# Engineering a nanobody against a regulator of competence-specific genes

The target was a regulator of competence-specific genes from Pseudomonadota: MPLRRPPVPSTTPRATGEPALAALPGLGPKSQAMLAAAGIPDLTTLRRLGSVAAYARVKRSDPRASLNLLWGLEAALTGLPWQTVAREHRTSLLLALDALEEFGAPKTPRR

The starting binder was a nanobody (VHH) of 123 residues: EVQLVESGGGLVQPGGSLRLSCAASGFTFSDENMYWVRQAPGKGLEWVSEIKKGTGATKYADSVEGRFTISRDNAKNTLYLQMNSLRPEDTAVYYCAKLEYRNGGYVRPYLSRGQGTLVTVSS

Co-folded model of the target and the binder:
Amino acid sequence: MPLRRPPVPSTTPRATGEPALAALPGLGPKSQAMLAAAGIPDLTTLRRLGSVAAYARVKRSDPRASLNLLWGLEAALTGLPWQTVAREHRTSLLLALDALEEFGAPKTPRR
Amino acid sequence: EVQLVESGGGLVQPGGSLRLSCAASGFTFSDENMYWVRQAPGKGLEWVSEIKKGTGATKYADSVEGRFTISRDNAKNTLYLQMNSLRPEDTAVYYCAKLEYRNGGYVRPYLSRGQGTLVTVSS
């Protein structure tokens, strides 16, 4: 597996051939570190959770996580540009986030 | 196959009222949170209102709170949106919607919605 750039924590290519999270479009080393701290170290785990559940888990461990992370996670999983996600898919993602029982109470949508 | 059919749109003057209806089939209506969303010309999809399954609790976007009322009749599989004090900025195609989750290698949410009903608020 060729390295695209110097690795950061958890960006080292894995023996499975799976790309590091920081190498995915829409994600970078900061996002990868936040994901790892929330127990999401690799793409296999991210795919199992999906963008919404992954974002919710990161938000619990790092309340400074912004919706830009949610757009980036969905972009990484779908291959869409994050700008397309933020413009065209935000409503479904935000409603799915609000519907997660892991958050408990409903929340007013925010930017 | 989820089917949602919106109706009740039309041309109305500012300050007027309309009541939208949504006939639902192909799923257990009473088991689902239901939503109204809208799309103005050249704009993205905007959430308008939500009504929860079970409790029937409601929520509204700030732009419509106090003017719009969402309701449901589970016996008739029908969702409603009463729109009062309509403004030109309420002009949009209105959609009845529910969340669905598609398995495409991971859990992916999307909104299932109908063809929509056009509401035009203009003099």
């Amino acid at each position: 597996m060729p390295l695209r750039r110097p690795p950061v924590p958890s960006t080292t290519p894995r023996a499975t051939g799976e790309p590091a999270l920081a190498a995915l479009p829409g994600l970078g080393p900061k996002s990868q570190a936040m994901l790892a701290a929330a127990g999401i170290p690799d793409l296999t785990t991210l795919r199992r959770l999906g963008s919404v559940a992954a974002y919710a888990r990161v938000k619990r461990s790092d309340p400074r996580a912004s919706l830009n992370l949610l757009w980036g996670l969905e972009a990484a999983l779908t291959g869409l540009p994050w700008q397309t996600v933020a413009r065209e898919h935000r409503t479904s993602l935000l409603l799915a986030l609000d519907a997660l029982e892991e958050f408990g109470a409903p929340k007013t949508p925010r930017r | 196959e989820v089917q949602l059919v919106e109706s009740g749109g039309g041309l109305v003057q500012p300050g007027g009222s309309l009541r939208l209806s949504c006939a639902a089939s192909g799923f257990t209506f009473s088991d689902e949170n239901m939503y109204w969303v809208r799309q103005a010309p050249g704009k993205g999809l905007e959430w308008v209102s939500e009504i929860k399954k079970g409790t029937g609790a409601t929520k509204y976007a700030d732009s419509v709170e106090g003017r719009f009322t969402i309701s449901r009749d589970n016996a008739k599989n029908t969702l409603y949106l009463q729109m009062n004090s309509l403004r030109p900025e309420d002009t949009a195609v209105y959609y009845c919607a529910k969340l669905e989750y598609r398995n495409g290698g991971y859990v992916r949410p999307y909104l299932s919605r109908g063809q929509g009903t056009l509401v035009t608020v203009s003099s």

The site lay mainly on the target's helices. Binder Y35, W47, L99, P109 and L111 covered a patch formed by target S92, L93, L95 and A96. Binder K52 and K59 made salt bridges to target D98, which also lay near the like-charged binder E50. From CDR3, binder Y106 rested against target R47 and L77, and both it and binder R108 made polar contacts with target E74.

Residues are numbered sequentially along each chain, not by an antibody scheme. All structures and effects on binding came from computation, not experiment.

1. The change L99->M, in CDR3, was predicted to weaken binding. Leucine had packed against target L95 and A96, whereas methionine kept only A96. The branched side chain probably fitted this helix surface better than the longer, more flexible one. The starting design remained the running best.

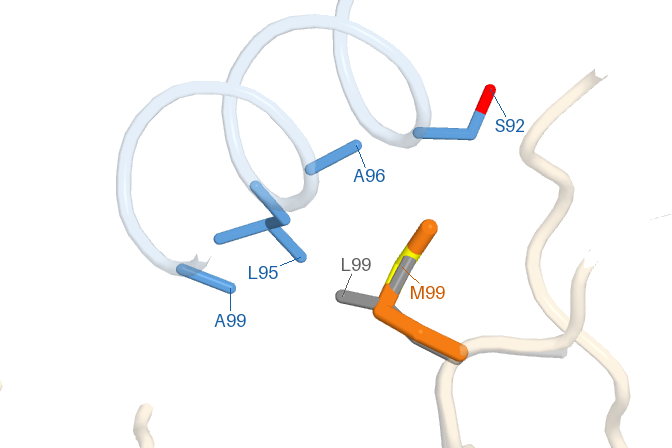
L99->M, with the old side chain in gray, the new one in orange and target S92, L95, A96 and A99 in blue. Here and below, any dashes link polar atoms that lie close in one sampled model; the text goes by what most predictions agree on, which may be fewer bonds.

2. A variant combining Y35->D in CDR1 with V107->L and R108->H in CDR3 outperformed the starting design in silico and became the running best. Aspartate still lay against target L95, leucine gave up valine's faint contacts with target R47 through G50, and histidine replaced the salt bridge to target E74 with a hydrogen bond. Binder W47, L99 and Y101 gained packing on target T91, S92 and A96, respectively, while binder L45 lost a backbone hydrogen bond to T91. Closer seating on the helix may explain the gain, but no single change could be credited.

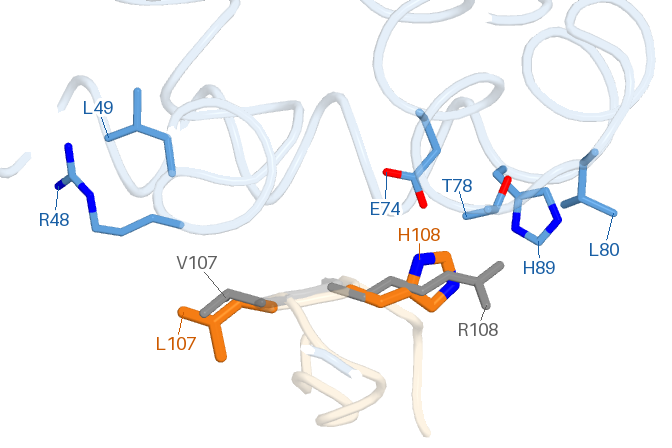
R108->H and V107->L, with target R48, L49, E74 and T78.

3. Predicted affinity was higher with H108->Q in CDR3, and the change was carried forward. Histidine had hydrogen-bonded to target E74, whereas glutamine only grazed E74 and T78. A bond from this position to E74 thus appeared dispensable, although the contacts did not reveal why glutamine was preferred.

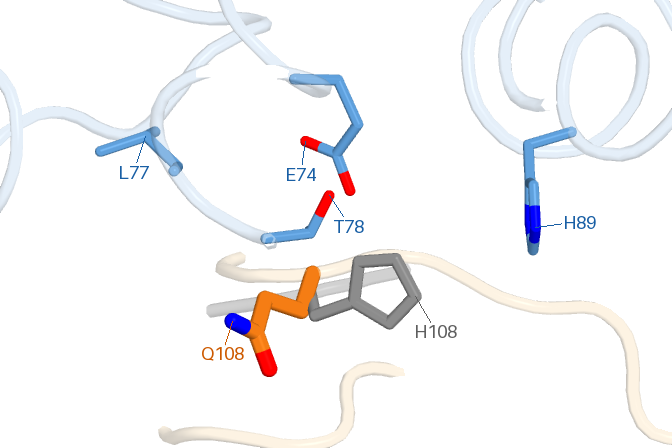
H108->Q, with target E74, L77, T78 and H89.

4. The CDR3 change P109->V was predicted to be deleterious, leaving the running best as it was. Proline had packed against target S92, L93 and A96 and made a backbone hydrogen bond to S92. Valine retained only A96, with which binder Y101 also lost contact. These losses apparently outweighed new packing of binder Y106 on target T78 and a new main-chain hydrogen bond between binder L107 and target R47.

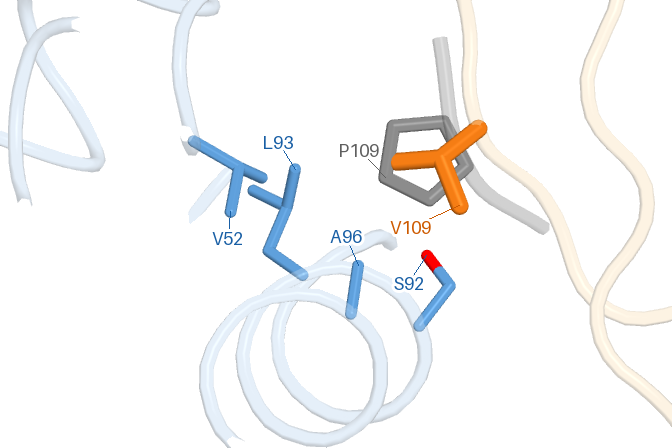
P109->V, with target V52, S92, L93 and A96.

5. When P109->V was combined with K53->R in CDR2 and N103->F in CDR3, predicted binding was improved, and all three changes entered the running best. Neither binder K53 nor N103 had held a steady contact, but arginine now packed on target F103 and the new phenylalanine brushed target R47, R48 and P109. Valine again kept only target A96, while binder L107 bonded to the backbone of target R47 and packed on L49. Since valine alone had been unfavorable, the benefit probably depended on one or both of its companions. Arginine's flat guanidinium group is well suited to lying against an aromatic ring.

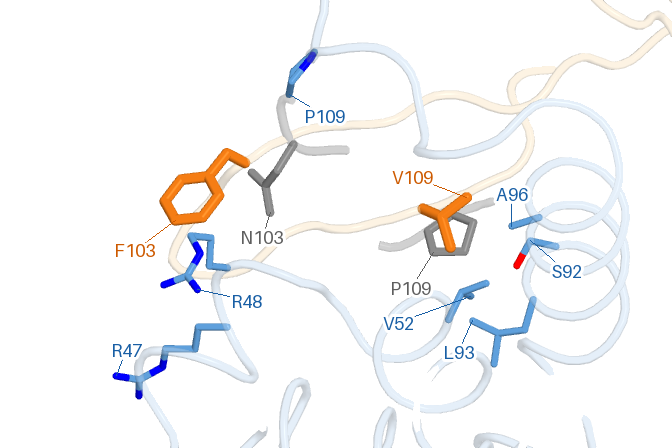
P109->V and N103->F, with target R47, R48, S92, L93, A96 and P109.

6. The variant carrying A57->N in CDR2 with R102->Y and L107->I in CDR3 underperformed the running best in silico. Binder position 57 had no steady contact before or after. Tyrosine packed on target R111, where arginine had only skimmed target P109. Isoleucine preserved leucine's contacts with target R47 and L49 and added R48. The extra packing left the decline unexplained, and the changes were dropped.

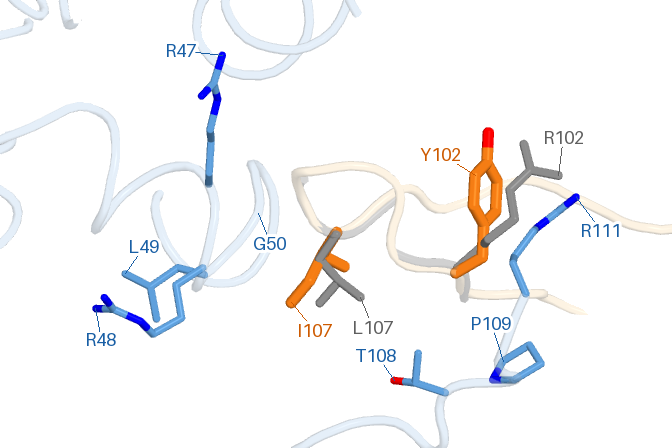
L107->I and R102->Y, with target R47, R48, L49, P109 and R111.

7. Predicted affinity was far lower with D35->Y in CDR1 plus Y101->R and F103->S in CDR3, and none was kept. Binder position 35 still met target L95, but arginine lost the packing that Y101 now made on target P106, and serine lost phenylalanine's light contacts. The pose shifted: binder L45 regained its bond to target T91, while binder K52 lost its salt bridge to target D98 and binder L111 its packing on T91. Removing two aromatic rings from CDR3 may have unseated the binder, though the reversion at position 35 could also have contributed.

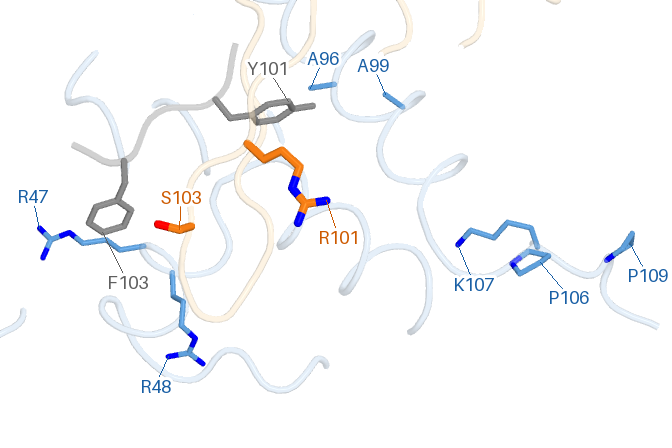
Y101->R and F103->S, with target R47, R48, P106 and P109.

8. Shortening an acidic CDR1 side chain, E32->D, was predicted to be neutral. Glutamate had made only glancing contact with target R110, and aspartate had no steady partner, so that contact probably contributed little. The running best retained E32.

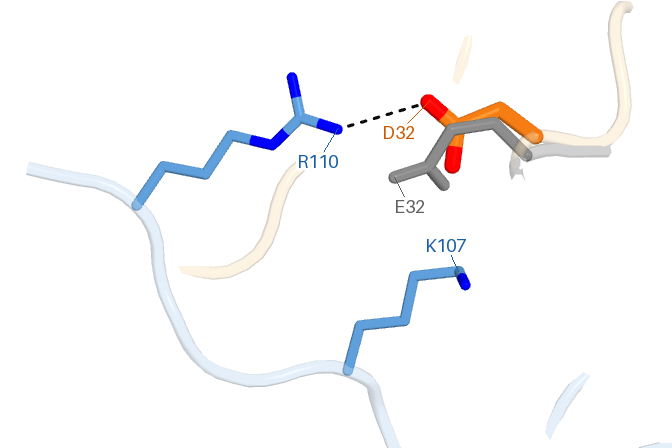
E32->D, with target K107 and R110.

9. Together, E32->D, R53->K and Y101->R, one in each CDR, greatly reduced predicted binding and were discarded. Binder position 32 lost its marginal contact with target R110, position 53 its packing on target F103, and position 101 its packing on target P106. Because E32->D alone had been neutral, the other two changes were the likelier causes. Aromatic rings pack well against proline, and Y101->R had also appeared in variant 7, but its effect was never isolated.

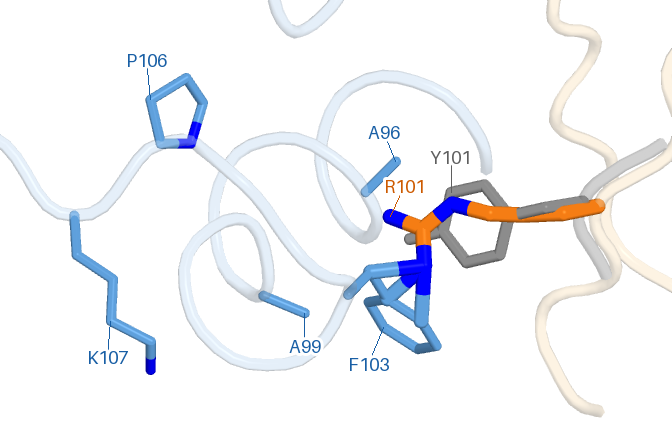
Y101->R, with target A96, A99, F103, P106 and K107.

10. Predicted binding was essentially unchanged by F103->W in CDR3. Tryptophan packed against target R47 and R48, which phenylalanine had touched only lightly. Extra contact with these long, flexible side chains seemed to be worth little, and phenylalanine stayed in the running best.

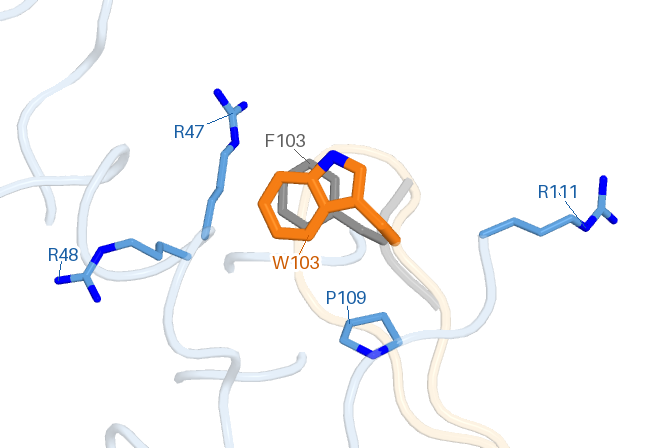
Binder F103->W, with target R47, R48, P109 and R111.

11. The combination of G26->E and F27->M in CDR1 with Y106->D in CDR3 was predicted to be strongly deleterious and was not retained. The variant could not be placed reliably on the target, so its contacts were unknown. Binder G26 and F27 had made no steady contact, whereas Y106 had packed on target R47, L77 and T78. Replacing that ring with a small charged group was a plausible cause, although the CDR1 changes might also have altered their own loop.

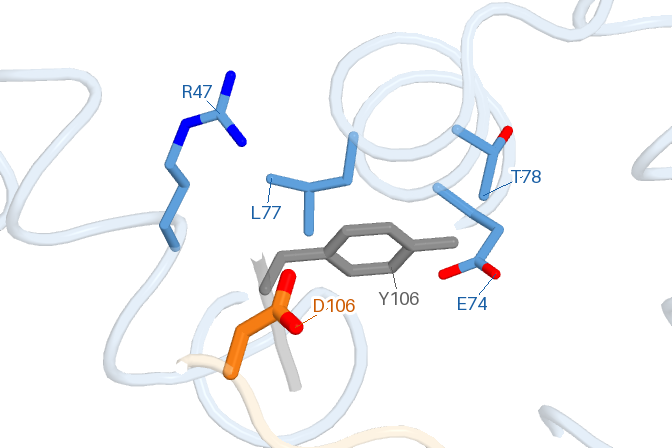
Y106->D, with target R47, E74, L77 and T78.

12. A variant with K59->Y in CDR2 and L99->F and E100->Q in CDR3 underperformed by a wide margin in silico and was set aside. No dependable binding pose emerged. In the running best, binder K59 paired with target D98, binder L99 lay against target S92, L95 and A96, and binder E100 grazed target R110. Tyrosine cannot form the salt bridge, and phenylalanine may have been too bulky for leucine's place, but these effects could not be separated.

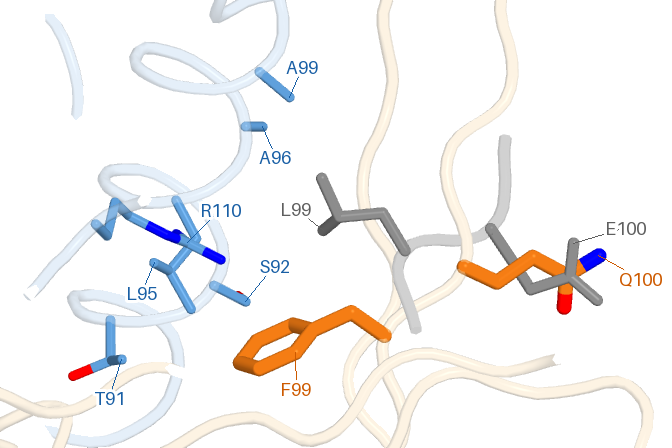
L99->F and E100->Q, with target S92, L95, A96 and R110.

13. The changes T28->V in CDR1 and L99->V and Y106->L in CDR3 were predicted to weaken binding severely, and none was adopted. The pose was again uncertain. Binder T28 had no steady target contact, but L99 and Y106 had each packed on a different part of the site. Both replacements were hydrophobic but smaller, suggesting that reach and shape mattered at one or both positions.

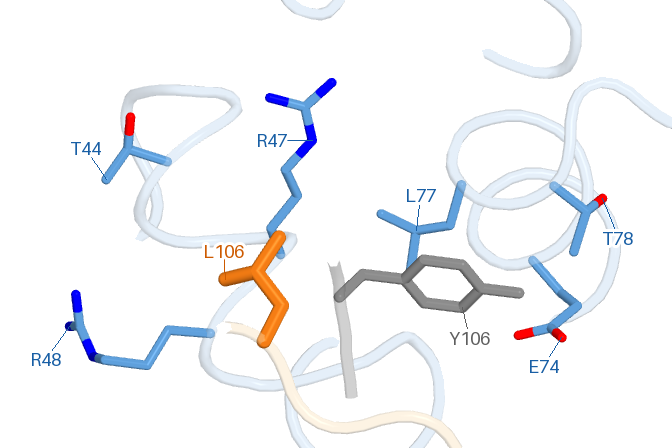
Y106->L, with the variant laid onto the earlier design's pose beside target R47, E74, L77 and T78.

14. With G105->P in CDR3, predicted affinity was lower, so glycine was kept. Both residues only brushed target R47, and the contacts offered no explanation. Proline restricts the backbone and may have opposed a loop conformation that glycine allowed.

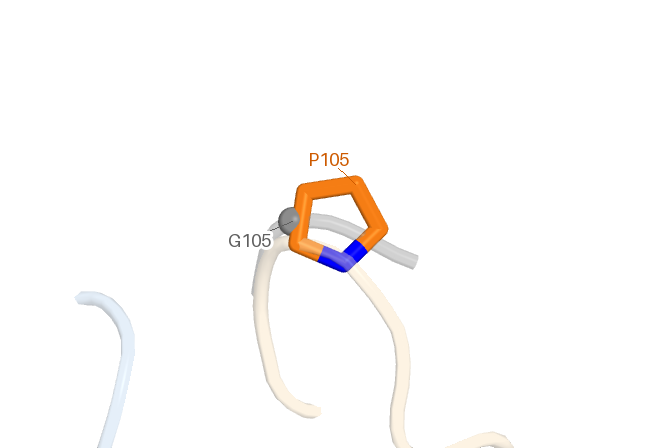
G105->P, with no target residue close enough to be drawn.

15. The single CDR3 change Y106->I sharply reduced predicted binding and was not carried forward. Isoleucine kept tyrosine's packing on target R47 and L77 but lost T78. A short, branched side chain presumably could not cover the surface spanned by the ring. This result isolated the importance of binder Y106 and supported the inference that its replacement had harmed variants 11 and 13.

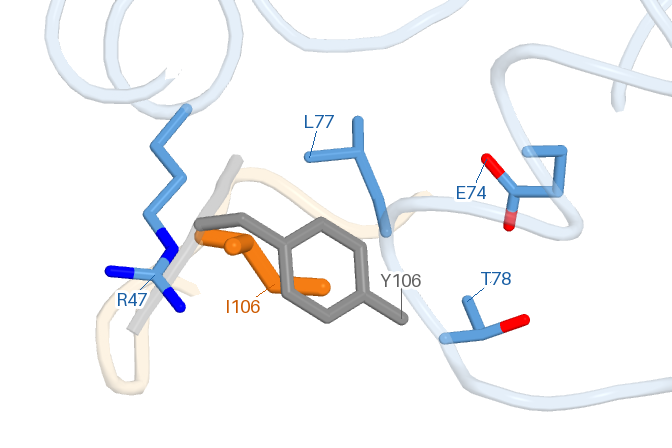
Y106->I, with target R47, E74, L77 and T78.

16. Three CDR3 changes, G105->F, L107->F and L111->I, gave much lower predicted affinity and were dropped. No trustworthy pose was obtained. Previously, binder G105 had skimmed target R47, binder L107 had bonded to that residue's backbone and packed on target L49, and binder L111 had covered target T91, S92 and L95. Added bulk, altered branching or the loss of glycine's flexibility could each have disturbed the loop's fit.

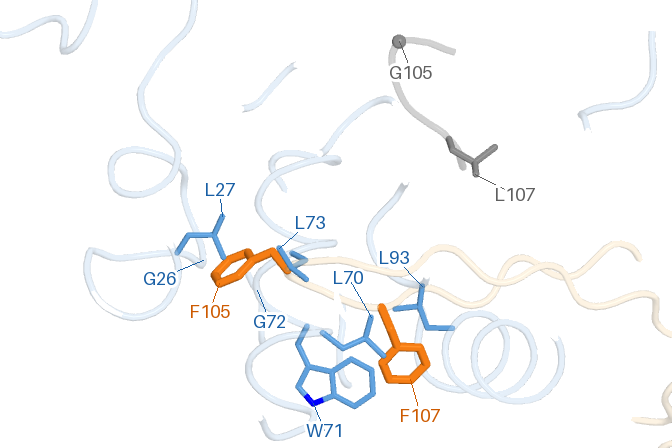
L107->F and G105->F, with the variant laid onto the earlier design's pose beside target L27, L70, W71, L73 and L93.

17. The change G104->I in CDR3 was predicted to strengthen binding and joined the running best. Neither residue made a steady target contact, so direct packing did not explain the gain. Isoleucine may instead have limited the loop's motion or supported its bound shape.

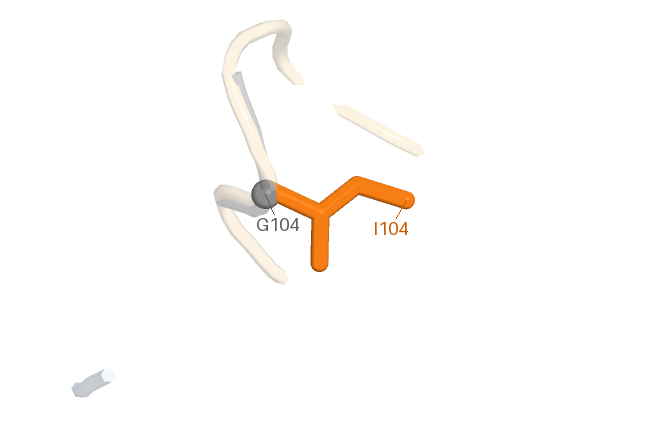
G104->I, with no target residue near enough to be shown.

Variant 17 was the best design overall and far outperformed the starting nanobody in silico. It carried Y35->D, K53->R, N103->F, G104->I, V107->L, R108->Q and P109->V.

Its sequence was: EVQLVESGGGLVQPGGSLRLSCAASGFTFSDENMDWVRQAPGKGLEWVSEIKRGTGATKYADSVEGRFTISRDNAKNTLYLQMNSLRPEDTAVYYCAKLEYRFIGYLQVYLSRGQGTLVTVSS

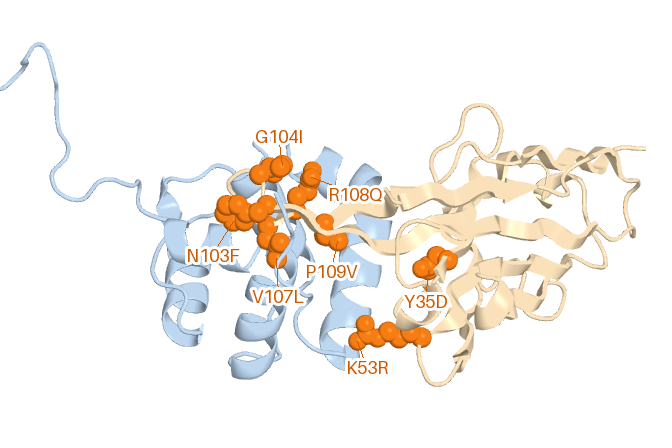
The final complex, with the target in pale blue, the binder in pale orange and side chains that differ from the start as orange spheres.

Against this target, the predictions favored a largely hydrophobic surface over target T91, S92, L95 and A96, supplied by binder W47, L99, V109 and L111, with D35 alongside. Leucine was preferred to methionine at position 99, and valine at 109 was accepted only in company with other changes. Positive charge complemented the adjoining acidic patch, where binder K52 paired with target D98 and E102, and binder K59 with D98. Binder R53 and Y101 packed on target F103 and P106, respectively, although the evidence for their value came from combined changes.

On the other part of the site, the predictions favored tyrosine at binder position 106, spanning target R47, L77 and T78, with binder L107 bonded to the backbone of R47 and resting on target L49. In the surrounding loop they preferred isoleucine at 104, glycine at 105 and glutamine at 108, despite little direct contact. They argued against a smaller side chain at 106, proline at 105, and combinations that removed the ring at 101 or altered several established contacts at once. Added contact alone did not reliably raise predicted affinity.